User: The target is a response regulator receiver domain-containing protein from Desulfonauticus.

Target sequence: MIISTILIVDDEKDYLSALAERLELRGYLCLKSINGEQAIKIIKEKKPDLVLLDLKMPGISGIEVLKWIYENHPNLPVFIITGHGSTKEKELCLELGAKEYLNKPVDFQKLLQKIRELE

Starting minibinder sequence: SSERLRRAQELERELKVKIAPLIAQLKALRARIFYYRRKKKAAGGGGEAERSARIIAELTAAYDAVATKYFVLMELRFRAIDEIRELQ

Predicted complex (target, then binder):
């Protein structure tokens, strides 16, 4: 599998932009979404190769987005990136097909390693 | 309590002040990286392209160092914001 386009979903714009920039410096094309509703629209229209998904967002939650991906795009890898996950939330995310579950602040080298493991 | 709320609000404000110059540094480094990327592309190859590539590598390392500090401070700021929301 080749990972070229990454969708990053997080409701904090500066955080989202900084993470996207780090990945773009490594040769990825980043799509950015500030909420779950926009994320679903982008997935349908742009078909990214990977989704980096925050769980805690206003509106529909990251778990709801993950469930939608699991049901509609089961081959789309999703990494969960969150600062507030419980053991129960982690277990549910993995059950719903999340490929990785990473705590904030994300170790960027670990993130890159996990992306390369998909390839 | 009102003292916990006041401390959390003060911390959030202090972190915001510390984060602002890091955002400015990241934007400035990004602009320089894009400049040398365009310069490298325009050169097409050879010594100027190789020099631009070395400068891009140096700027990327600087970007990563600032970004690492930025992400740590932002996580602390998010925790302070969450505490404020809990106490309000």

Advisor: None of these binders has been made or tested, so all structures and binding effects are predictions.

User: What happens to binding in the first trial, with D64→Q in the binder's second helix?

Advisor: It likely goes down. D64 forms salt bridges with the target's R22 and R26, and the variant has no reliable modelled pose. Glutamine is polar but neutral, so the negative charge probably matters here.

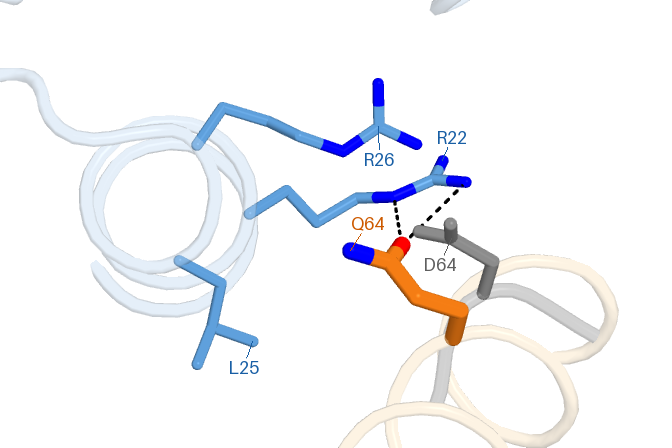
D64→Q near the target's R22, L25 and R26, with the old side chain gray, the new one orange and target residues blue. The close-ups each come from a single predicted structure, whose polar contacts are dashed; the text goes by what most predictions agree on, which may be fewer bonds.

User: Does I33→L/Y63→R/A67→W, spanning both helices, show enhanced affinity over the baseline?

Advisor: No, predicted affinity is diminished. I33 rests on the target's L25, Y63 on its E21, R22 and L25, and A67 on its R22. The variant cannot be placed with confidence. Tryptophan may crowd the site, or arginine may repel R22, but no single swap can be blamed.

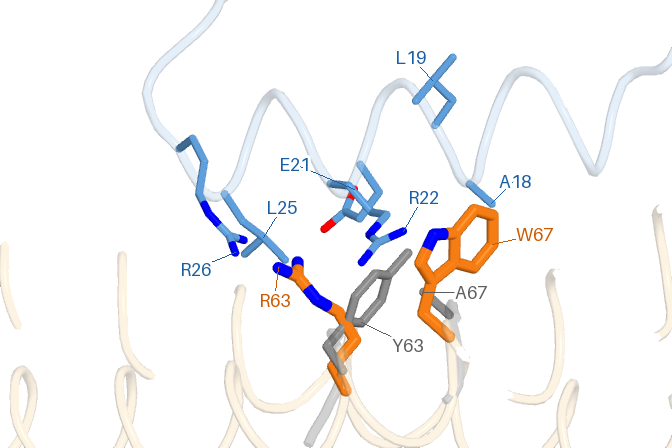
Y63→R/A67→W laid onto the baseline pose, near the target's A18, L19, E21, R22, L25 and R26.

User: Any binding penalty from R37→H in the first helix?

Advisor: Yes, a predicted penalty. R37 only grazes the target's E24 and L25, yet histidine leaves the binding mode uncertain. Such light contacts don't explain the drop.

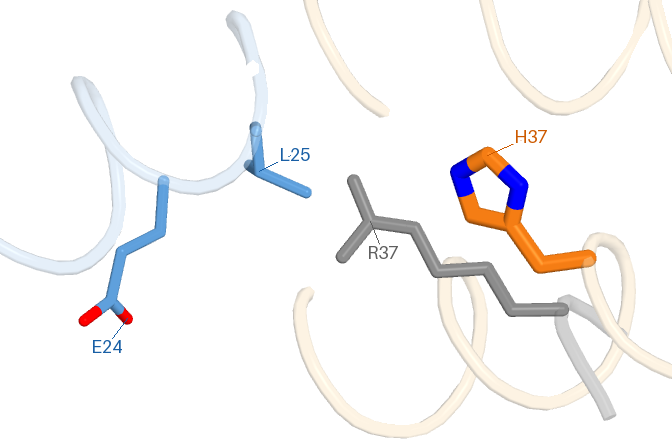
R37→H beside the target's E24 and L25.

User: What happens to binding with I33→V/A67→R/F71→A?

Advisor: It likely falls, and no convincing pose emerges. Valine shortens the side chain against the target's L25, arginine puts a positive charge by its R22, and alanine removes a ring that covers its Y15, A18 and L19. Any of these could contribute.

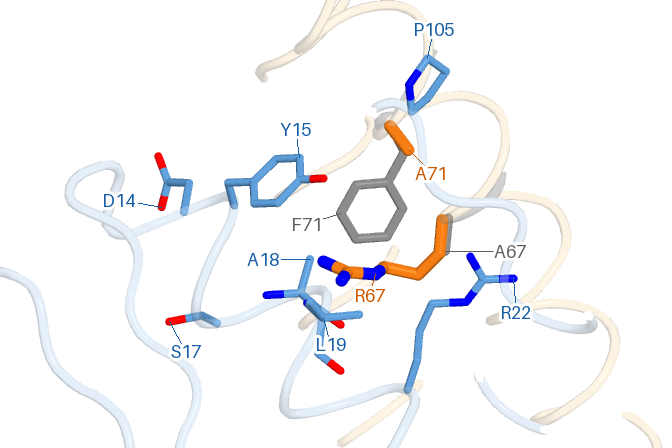
A67→R/F71→A laid onto the baseline pose, near the target's Y15, A18, L19 and R22.

User: Does E75→Y in the second helix enhance affinity?

Advisor: No, computed affinity is comparable. Both side chains lie against K104 and P105 in a target loop, suggesting that this contact doesn't require a negative charge. The baseline keeps E75.

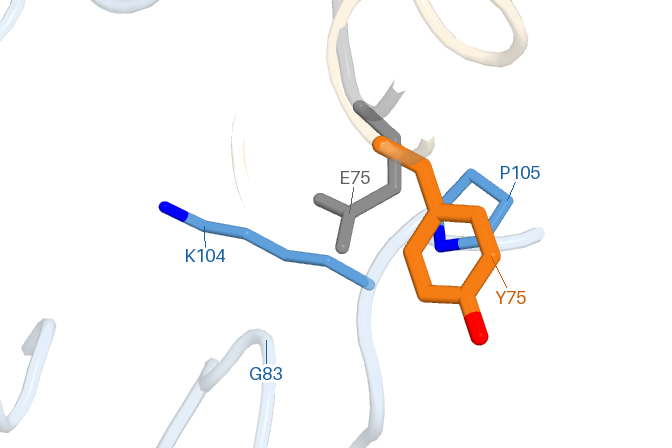
E75→Y beside the target's G83, K104 and P105.

User: Any penalty from F71→E?

Advisor: Yes, binding is expected to weaken. The contacts of F71 with the target's Y15, A18 and L19 give way to an uncertain pose. That patch is hydrophobic, and burying a charge against it is probably costly.

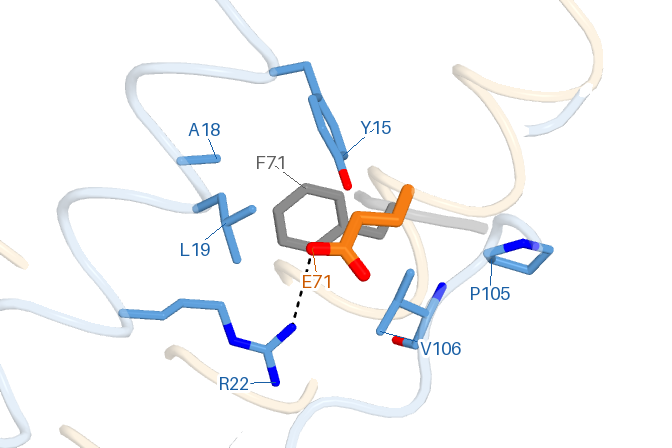
F71→E near the target's Y15, A18, L19 and R22.

User: What happens to binding with R79→W, late in the second helix?

Advisor: It likely stays put. Arginine brushes the target's K104, while tryptophan brushes its H84, so this position seems peripheral. The binder's M74 gains packing and E75 a hydrogen bond with the target's Y15, without a net benefit. The baseline is unchanged.

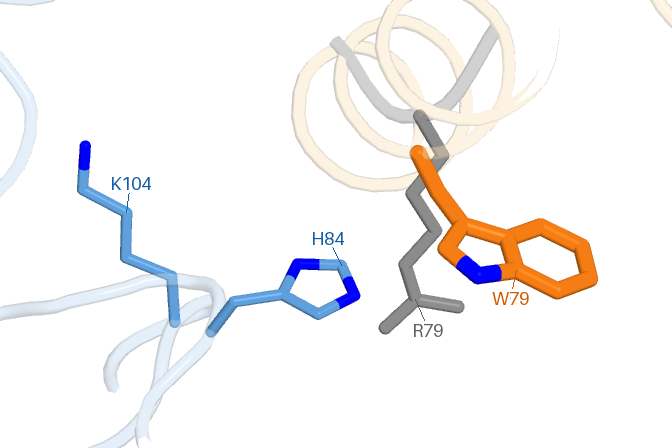
R79→W near the target's H84 and K104.

User: Does F34→R in the first helix enhance affinity?

Advisor: Yes, predicted affinity is greatly enhanced. F34 has no lasting contact with the target, whereas arginine forms salt bridges with its E21 and E24. The binder's D64 also gains packing against the target's R22, though the binder's R30 now sits near the like-charged target K32. Pairing with the two glutamates probably drives the gain, and this variant becomes the baseline.

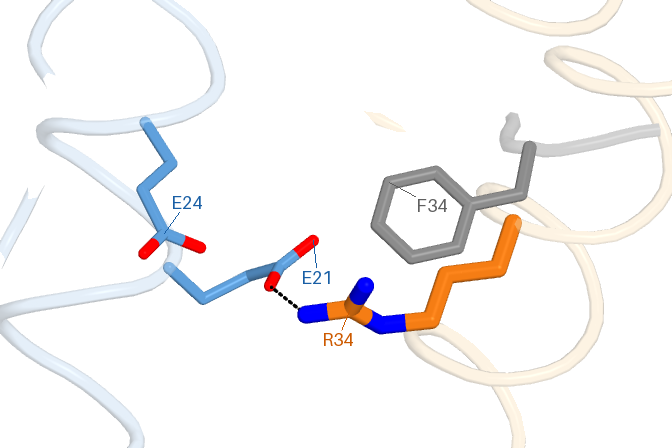
F34→R beside the target's E21 and E24.

User: Any penalty from D64→Q/Y70→W/F71→Y, all in the second helix?

Advisor: Yes, a large predicted penalty, with no dependable pose. D64→Q, already unfavorable alone, removes the charge facing the target's R22 and R26. Y70 lies on the target's D14, Y15 and A18 and hydrogen-bonds to the Y15 backbone, and tryptophan may fit poorly there. F71→Y adds a hydroxyl by the hydrophobic patch. Their separate shares are unknown.

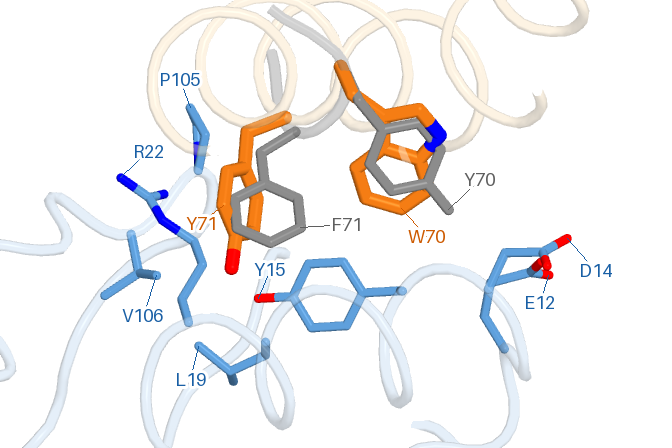
Y70→W/F71→Y laid onto the baseline pose, near the target's D14, Y15, L19 and R22.

User: What happens to binding with D82→P, toward the end of the second helix?

Advisor: It likely drops sharply. D82 makes a salt bridge with the target's K56, while proline holds no steady contact. Proline also lacks the backbone NH that a helix relies on, so distortion may add to the loss.

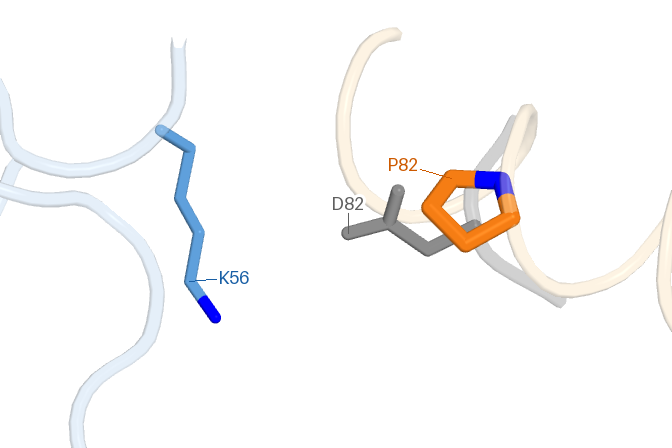
D82→P beside the target's K56.

User: Does K27→E in the first helix enhance affinity?

Advisor: No, modelled affinity is diminished. K27 sits just within reach of the target's D14. Glutamate puts a like charge close to that aspartate, and repulsion is the probable cause.

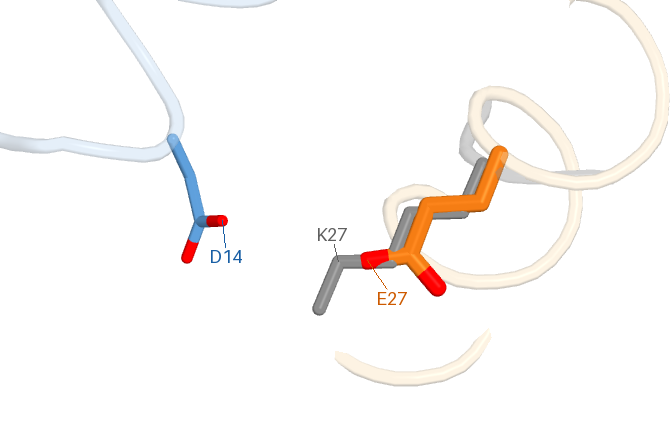
K27→E beside the target's D14.

User: Any penalty from T68→E in the second helix?

Advisor: None is predicted, and no bonus either. Threonine hardly meets the target's R22, while glutamate packs against it and forms a salt bridge. Perhaps that adds little because the binder's D64 already pairs with R22. The baseline keeps T68.

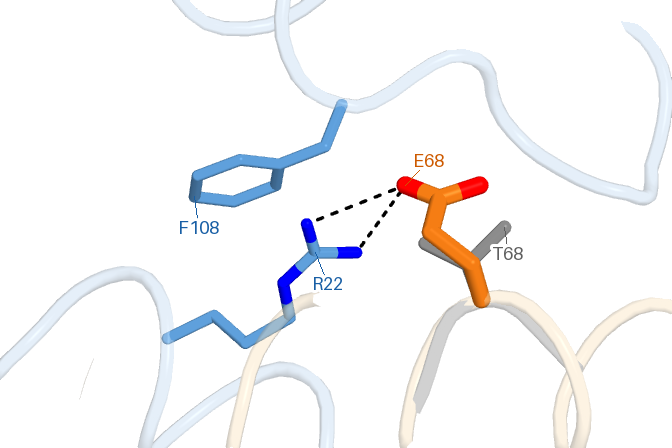
T68→E near the target's R22 and F108.

User: What happens to binding with Y70→H?

Advisor: It likely goes down a long way. Tyrosine covers the target's D14, Y15 and A18 and bonds to the Y15 backbone, but histidine yields no trustworthy pose. Its smaller, more polar ring may cover this surface poorly.

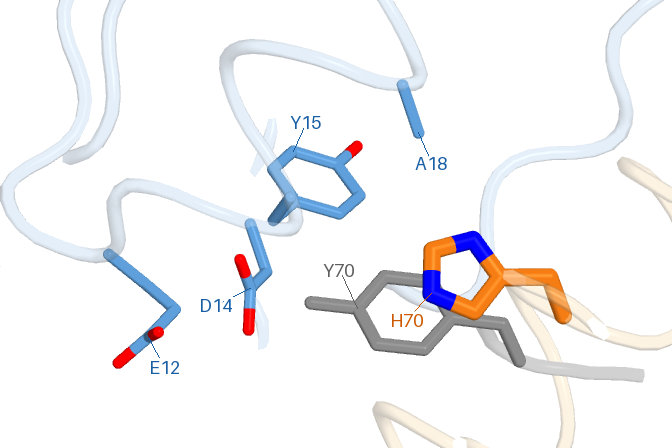
Y70→H near the target's E12, D14, Y15 and A18.

User: Does Y70→F enhance affinity?

Advisor: Yes, computed affinity is enhanced. Phenylalanine keeps the packing on the target's D14, Y15 and A18 without the hydrogen bond, and the binder's F71 gains contact with the target's V106. Together with the histidine trial, this suggests that the hydrophobic ring matters and the hydroxyl is dispensable. Y70→F joins the baseline.

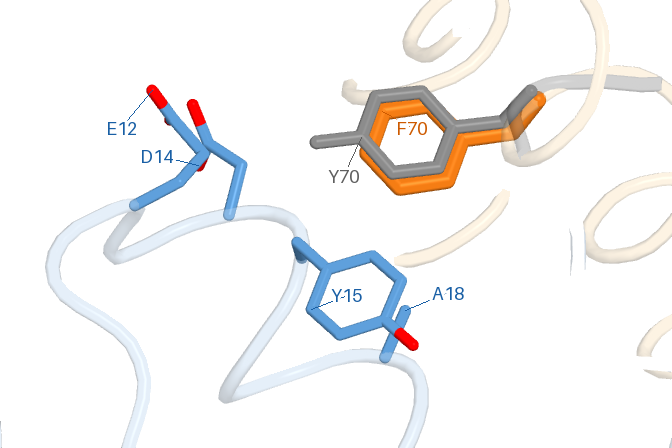
Y70→F near the target's E12, D14, Y15 and A18.

User: Any penalty from I23→A in the first helix?

Advisor: Yes, a large one is expected. I23 leans on the target's D14, and alanine loses that contact. The binder's F70 also comes off the target's Y15, and F71 off its V106, so isoleucine's bulk may help hold those rings in place.

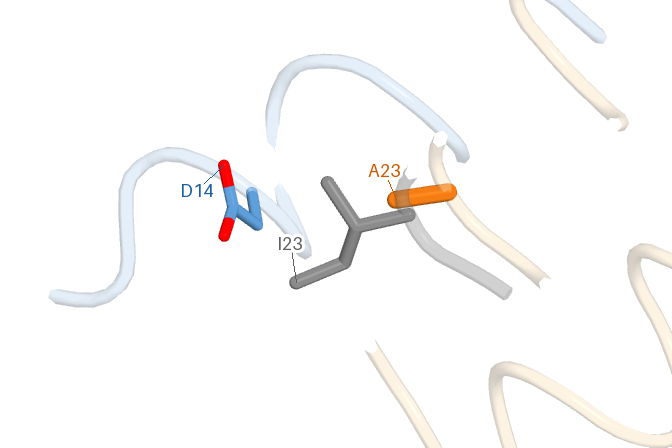
I23→A beside the target's D14.

User: What happens to binding with R30→M/R37→M/F78→R, across both helices?

Advisor: It likely goes up, making this the new baseline. M30 gives up arginine's salt bridge with the target's E21 but packs on both E21 and L25. M37 only skims the target's L25, where R37 skimmed E24 too. F78 rests on the target's E12, whereas R78 forms salt bridges with its D11 and E12 and a hydrogen bond to its K56 backbone.

Elsewhere, the binder's Y63 gains a hydrogen bond to the target's E21, F71 loses contact with the target's R22 and V106, and D82 loses its bridge to the target's K56. Arginine suits the acidic loop chemically, but no swap is tested alone, so the credit belongs to the set.

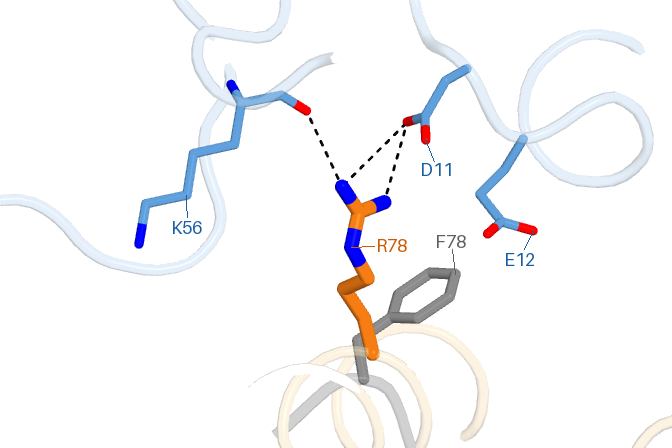
F78→R beside the target's D11, E12 and K56.

User: Which design comes out best overall?

Advisor: The one carrying R30→M/F34→R/R37→M/Y70→F/F78→R. It is predicted to bind far better than the starting design, with a confidently modelled interface.

Final sequence: SSERLRRAQELERELKVKIAPLIAQLKALMARIRYYMRKKKAAGGGGEAERSARIIAELTAAYDAVATKFFVLMELRRRAIDEIRELQ

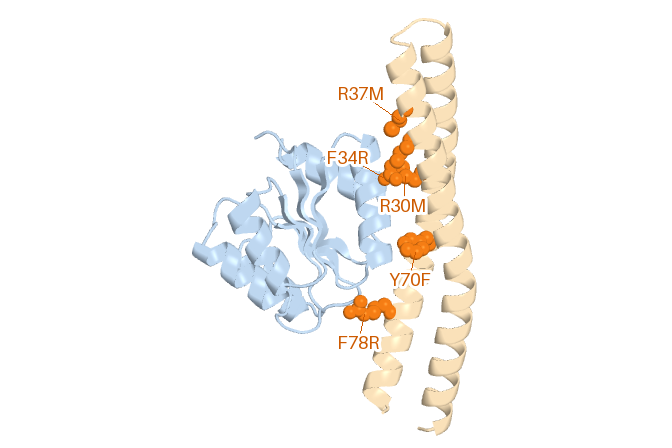
The final complex, with the target pale blue, the binder pale orange and side chains that differ from the start as orange spheres.

User: What does this target want from a binder?

Advisor: The predictions favor a hydrophobic center flanked by complementary charges. Phenylalanines at binder positions 70 and 71 cover the target's D14, Y15, A18 and L19, with bulky I23 alongside on D14. The binder's M30 and I33 cover the target's L25, while Y63 and small A67 sit against its R22, though these positions are only tested in combination.

Around that center, the predictions favor an acid at binder position 64 for the target's R22 and R26, and arginine at 34 for its E21. Arginine at 78 matches the target's D11 and E12, with support only from a combined trial. Binder positions 68, 75 and 79 tolerate the swaps tried, a reminder that extra contacts need not improve predicted binding.

The predictions argue against neutralizing binder position 64, placing a charge at 71, histidine at 37 or 70, shrinking I23, an acid at 27 near the target's D14, and proline within the helix at 82.